Side-chain requirements of a minibinder against a gammaproteobacterial hemoglobin

The target, a hemoglobin from Gammaproteobacteria, had the sequence: MGKYESPYLALGSDGIKALVDHFYDLMDNAPKYKALREMHAVDLSSVRGKLTDYLIGWMGGPQIYLEKYGSVCMTGPHESFRIGTKERDLWVACMYESMESMDVDDEVQLMLRKPLARLADAVRNTH

The starting design, a 64-residue minibinder, had the sequence: LRTKKQRKEKFDKFLKKREKAVKAIIKAHGNKMSNEEIFELASDFFLQYWEENPKEDVESMKQE

Here is the predicted structure of the unmutated complex.
């Protein structure tokens, strides 16, 4: 039985921010995500905000990323990086672990797992 | 190349089109789709939009 019509209704803006904060904390600290971390700048503050804003709209909330940046596409800024299947899989694994560490409702995690994997695959630009 | 305002207007049209398409598909399934299935469908339409529009939006964003 579904409790929520969208992940945004379940998490809210604050919950999505917390999810993104946990995601980047895991990336920063866990050895298994080292390759993913090395693709990012030393200061993660900008990407934390951008990903938070993007996911709020993507999960069914207000379109604040679109309002701030005029696009819903994240692949353009990453064209200079090699993002392959390994990096895609690490991104997905890190996001899933973040949801688990926050004790996100199992129903909400199920709602997000396939769509998050598809989103990460869309950012991939090498095979 | 599109301006920021034109990209917003284009995406707003997409959102309305997606909402209509999702409602039609739900009705075709007898209004028995789970919230998980509905969100998966909505997210797939979003990726379709991304695939159809990447170069124009990317070129506009490269000013950063």
């Amino acid at each position: 039985m579904g409790k929520y019509e969208s992940p945004y209704l379940a998490l809210g803006s604050d919950g999505i921010k917390a999810l993104v904060d946990h995601f980047y904390d895991l990336m920063d600290n866990a050895p298994k995500y080292k390759a993913l971390r090395e693709m990012h700048a030393v200061d993660l503050s900008s990407v934390r905000g951008k990903l938070t804003d993007y996911l709020i709209g993507w999960m069914g909330g207000p379109q604040i990323y679109l309002e701030k940046y005029g696009s819903v596409c994240m692949t353009g800024p990453h064209e200079s990086f090699r993002i392959g299947t390994k990096e895609r899989d690490l991104w997905v694994a890190c996001m899933y672990e973040s949801m688990e560490s926050m004790d996100v409702d199992d129903e909400v995690q199920l709602m997000l797992r396939k769509p998050l994997a598809r989103l990460a695959d869309a950012v991939r630009n090498t095979h | 190349l599109r301006t920021k305002k034109q990209r917003k207007e284009k995406f707003d049209k997409f959102l309305k089109k997606r909402e209509k398409a999702v409602k039609a598909i739900i009705k075709a399934h007898g209004n028995k789709m789970s919230n998980e299935e509905i969100f998966e469908l909505a997210s797939d339409f979003f990726l379709q939009y991304w695939e159809e529009n990447p170069k124009e939006d990317v070129e506009s964003m490269k000013q950063e």

In the starting model, the binder's first helix lay along target residues Q63 to V72, a stretch offering exposed backbone and the acidic E67. The second helix covered a largely hydrophobic target surface that included W58, M59, M111, P115 and L119, with Y4 and R118 at its margins. The structures and binding effects described here are all predictions, as none of the binders was made or assayed.

1. The first mutant changed E to W at position 36, where the glutamate had rested against target L110 and M111. It ranked worse than the starting design, and no reliable binding pose emerged. Although the neighbors were hydrophobic, the rigid indole may have been too bulky for the space beside them.

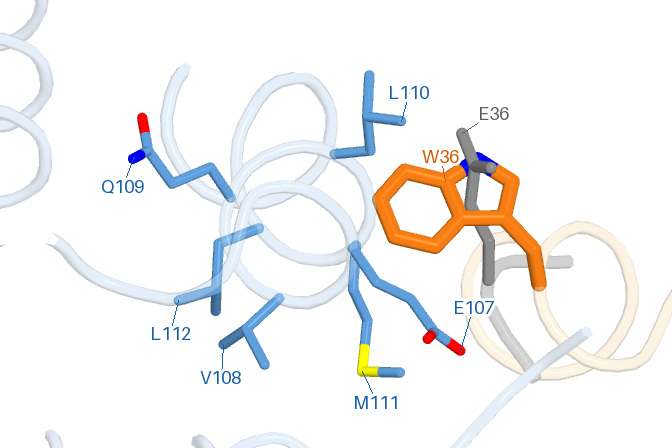
E to W at position 36, overlaid on the earlier pose near target L110 and M111, with the old side chain gray, the new one orange and target residues blue. Here and below, any dashes link polar atoms that lie close in one sampled model; the text counts only contacts that most of the models share.

2. The substitution F to H at position 11 replaced a first-helix ring that touched target Q63, L66 and V72. The mutant outperformed the start in silico and became the running best. Histidine contacted target L66, S71 and V72 and formed a hydrogen bond to the V72 backbone. A ring able both to pack and to pair with exposed backbone plausibly suited this loop.

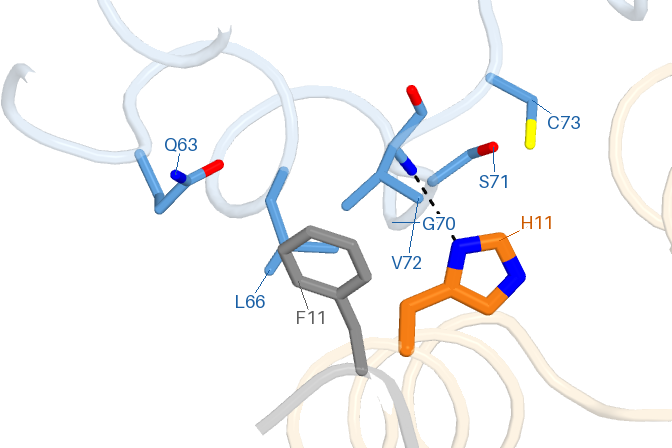
F to H at position 11, with target Q63, L66, S71 and V72.

3. Near the start of the second helix, N to T at position 35 altered a residue that lay against target Y4 and E5 and hydrogen-bonded to the Y4 backbone. The change was computed to be strongly unfavorable, and the binder could not be placed with confidence. Threonine, short and branched close to the main chain, may have fitted poorly against the target's N-terminal segment.

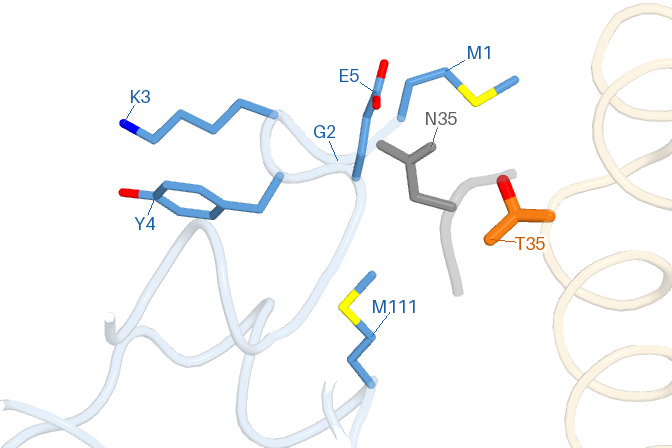
N to T at position 35, overlaid on the earlier pose beside target Y4 and E5.

4. P to A at position 54 concerned a second-helix proline with no stable target contact. This mutant ranked better and was carried forward. The alanine touched target C73, while binder W50 gained a hydrogen bond to target T126 and binder N35 one to the backbone of target G2; binder H11 lost its backbone bond. Removing proline probably let the helix settle differently against the target.

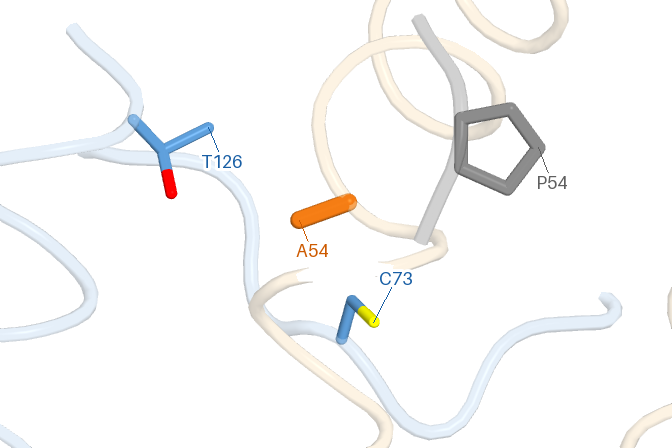
P to A at position 54, with the old binder overlaid on the new pose near target C73 and T126.

5. E to R at position 40 reversed the charge of a residue that formed salt bridges with target K114 and R118. The ranking was essentially unchanged, and the running best was retained. Arginine sat near the like charge of target K114 without evident cost, suggesting that these ion pairs contributed little, perhaps because solvent screened them.

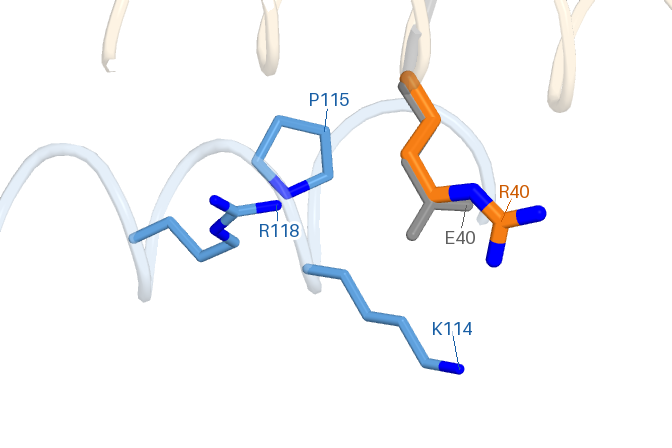
E to R at position 40, with target K114, P115 and R118.

6. In the first helix, R to E at position 7 replaced an arginine that hydrogen-bonded to the backbone of target Y69 and G70. The mutant was far inferior by the score and lacked a dependable pose. Glutamate is shorter and cannot donate hydrogen bonds to backbone carbonyls, which likely left this loop without an anchor.

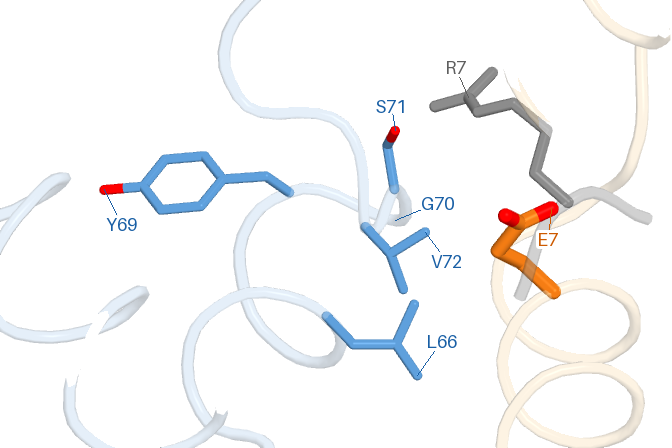
R to E at position 7, with target Y69, G70 and S71.

7. H to L at position 11 exchanged the ring touching target L66, S71 and V72 for an aliphatic group. The mutant ranked about level with the running best and was not adopted. Leucine reached only target L66, but new contacts elsewhere, including binder W50 with target V72 and binder V58 with target C73, may have compensated.

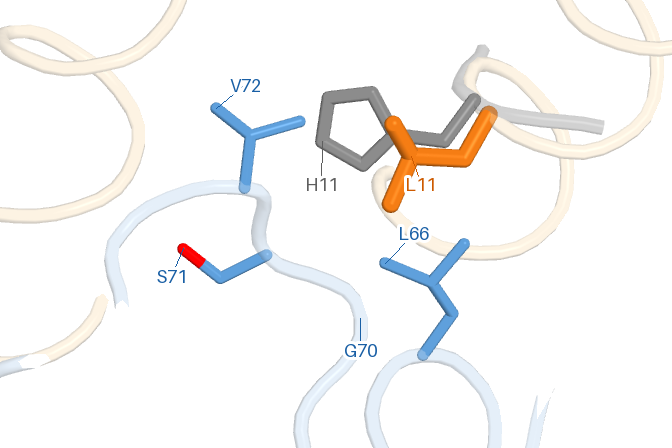
H to L at position 11, with target L66, S71 and V72.

8. F to R at position 39 changed a residue surrounded by target P7, W58, M59, M111, L112 and P115. This mutant underperformed severely in silico, and its placement on the target was uncertain. The likely cause was the cost of burying a charge in a nonpolar pocket, together with the loss of the ring that had filled it.

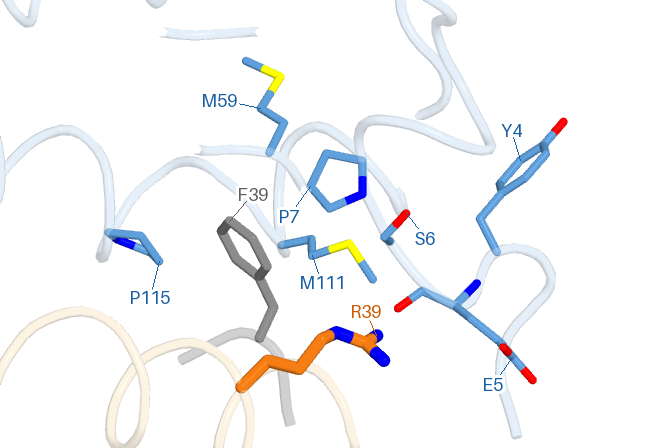
F to R at position 39, overlaid on the earlier pose among target P7, M59, M111 and P115.

9. N to K at position 35 replaced the amide that contacted target Y4 and E5 and bonded to the backbone of G2 and Y4. The substitution was computed to be roughly neutral, so asparagine stayed. Lysine lay along target Y4 and M111 and formed a salt bridge with E107. The backbone bonds thus appeared replaceable, provided the side chain could reach other partners, as threonine presumably could not.

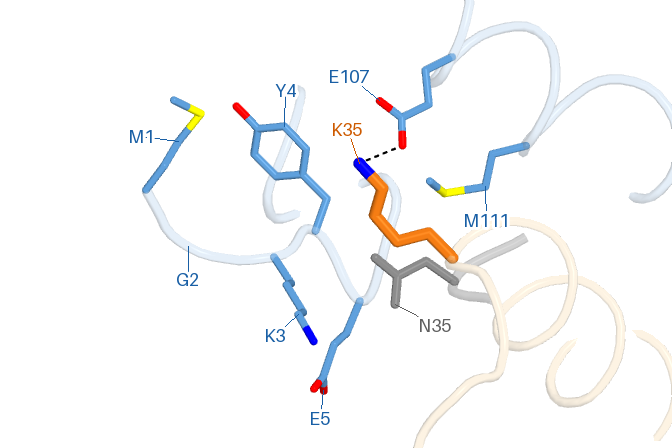
N to K at position 35, with target G2, Y4, E107 and M111.

10. D to Y at position 12 enlarged a first-helix residue that only grazed target L66. The mutant was superior by the score and became the running best. Tyrosine packed against target Q63, L66 and E67 and hydrogen-bonded to E67. It probably helped by covering unused surface, and perhaps also by removing a negative charge near that glutamate.

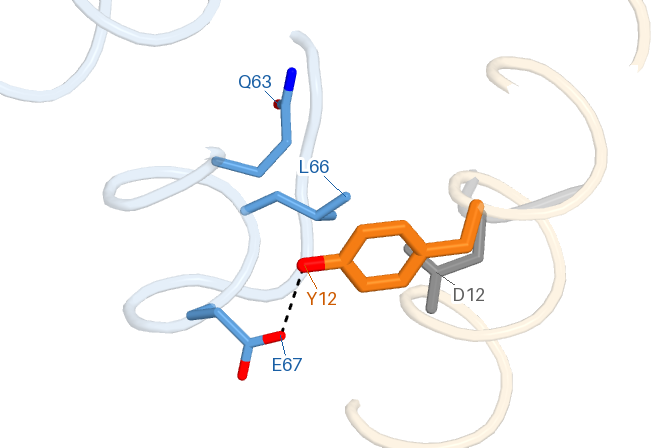
D to Y at position 12, with target Q63, L66 and E67.

11. R to H at position 7 put a compact ring in place of the arginine bonded to the backbone of target Y69 and G70. The mutant ranked far worse. Histidine scarcely reached target G70, and binder K4 lost its bond to the backbone of target K68. Together with the glutamate result, this suggested that the position needed a long hydrogen-bond donor.

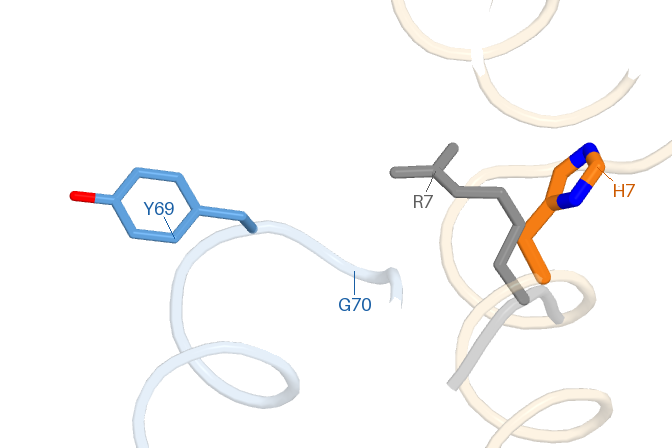
R to H at position 7, with target Y69 and G70.

12. Y to L at position 12 replaced the tyrosine that spanned target Q63, L66 and E67. The substitution was computed to be unfavorable. Leucine kept only the contact with target L66 and could not hydrogen-bond to E67, so hydrophobicity alone seemed insufficient without the reach or hydroxyl of tyrosine.

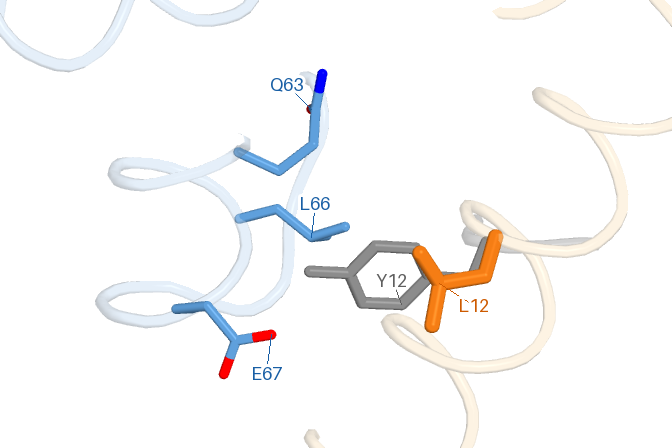
Y to L at position 12, with target Q63, L66 and E67.

13. F to L at position 39 placed a smaller hydrophobic residue where the ring met target P7, W58, M59, M111, L112 and P115. The mutant underperformed the running best by a wide margin in silico. Leucine touched target S6, P7 and M111 but missed the rest of the pocket. The site apparently required the size and flat shape of the ring as well as its nonpolar character.

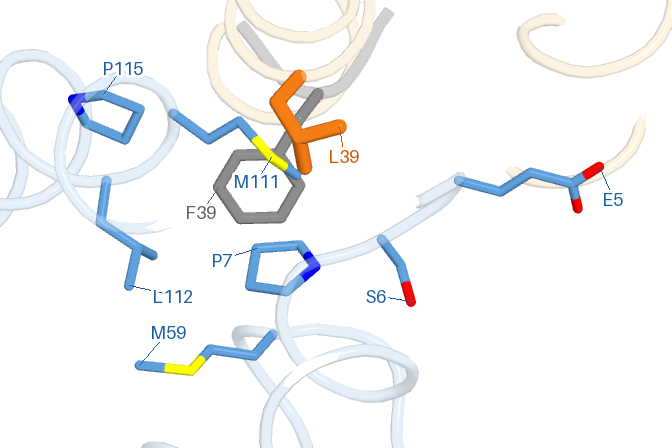
F to L at position 39, with target S6, P7, M59, M111 and P115.

14. E to F at position 40 exchanged a glutamate, then paired with target R118, for an aromatic residue. The two designs were comparable by the score, and glutamate was kept. The ring lay against target K114, P115 and R118. Since acidic, basic and aromatic residues all fared alike, this position probably had little influence on predicted binding.

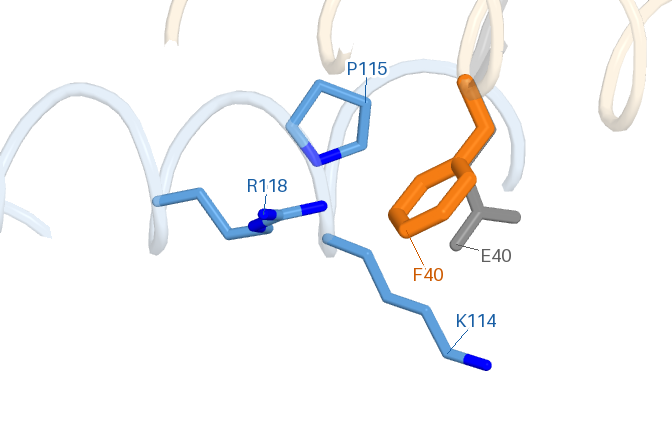
E to F at position 40, with target K114, P115 and R118.

15. F to Y at position 46 added a hydroxyl to a second-helix ring that contacted target W58 and V72. This mutant ranked worse. Tyrosine retained both contacts and added hydrogen bonds to target Y54 and the V72 backbone, so the contacts did not readily explain the result. Possibly the new bonds failed to repay the cost of stripping water from the hydroxyl.

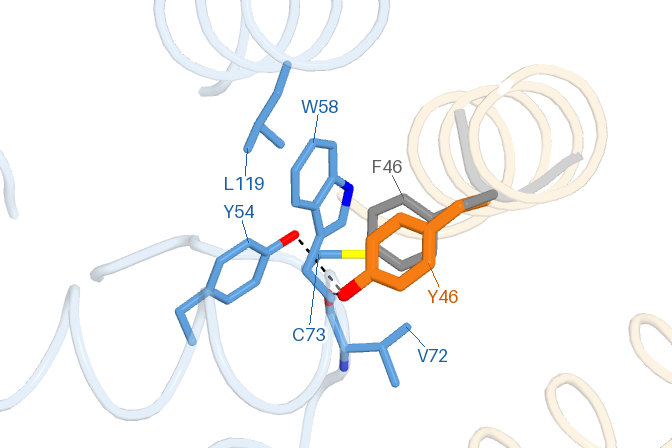
F to Y at position 46, with target Y54, W58 and V72.

16. H to F at position 11 restored the starting residue where histidine touched target L66, S71 and V72. The mutant outperformed the running best in silico and replaced it. Phenylalanine contacted target Q63, L66 and V72, just as it had originally, which left the reversal of mutant 2 unexplained by its own contacts. The binder had since acquired A54 and the adjacent Y12, and either may have shifted the preference.

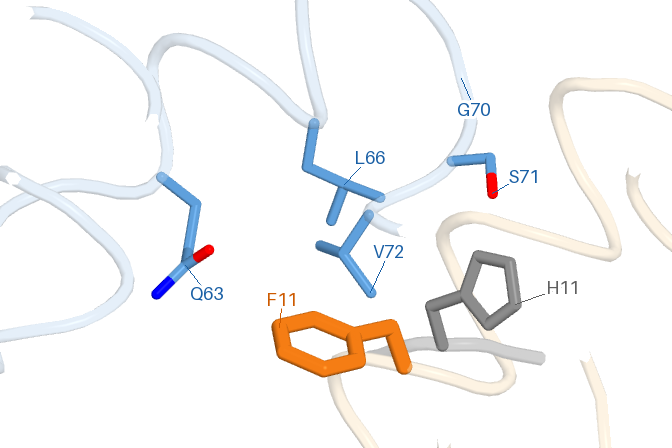
H to F at position 11, with target Q63, L66, S71 and V72.

17. D to P at position 44 replaced an aspartate within the second helix that formed a salt bridge with target R118. The change was computed to be highly unfavorable, and no trustworthy pose was obtained. Proline probably distorted the helix bearing binder F39, F46 and W50, although that effect could not be separated from the loss of the salt bridge.

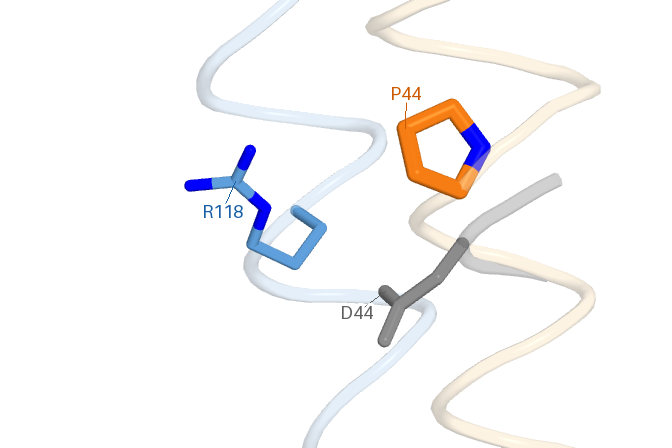
D to P at position 44, with target R118.

The best design overall was mutant 16, with the sequence: LRTKKQRKEKFYKFLKKREKAVKAIIKAHGNKMSNEEIFELASDFFLQYWEENAKEDVESMKQE

It ranked far better than the start and had a confidently predicted interface. Because position 11 had returned to phenylalanine, it differed from the start only by D to Y at position 12 and P to A at position 54.

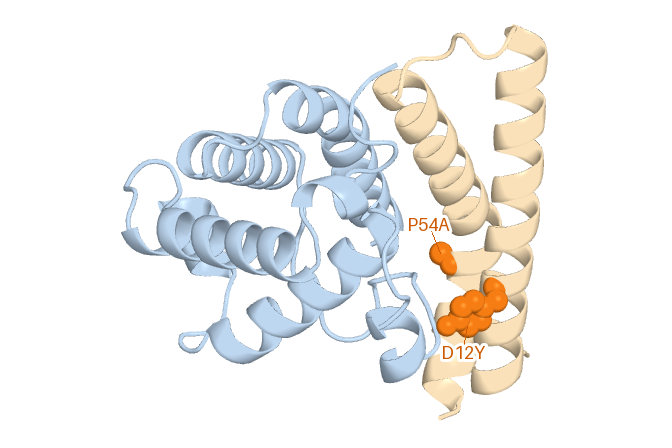
The final complex, with the target pale blue, the binder pale orange and the side chains that differ from the start shown as orange spheres.

Taken together, the predictions favored a binder with a hydrophobic second helix built around F39, whose ring filled the target pocket at W58, M59 and M111. Further along that helix they preferred phenylalanine to tyrosine at position 46 and alanine to proline at 54. Binder L47, Y49 and W50 extended this face but were not varied. On the first helix, they favored arginine at position 7, donating to the target backbone at G70, and tyrosine at 12, combining packing with a hydrogen bond to target E67.

Binder position 11 accepted F, H or L, with a preference that depended on the rest of the sequence, while 35 accepted N or K and 40 tolerated every residue tried. The predictions argued against shorter side chains at 7, leucine or aspartate at 12, threonine at 35, tryptophan at 36, a charged or smaller residue at 39, and proline within the second helix.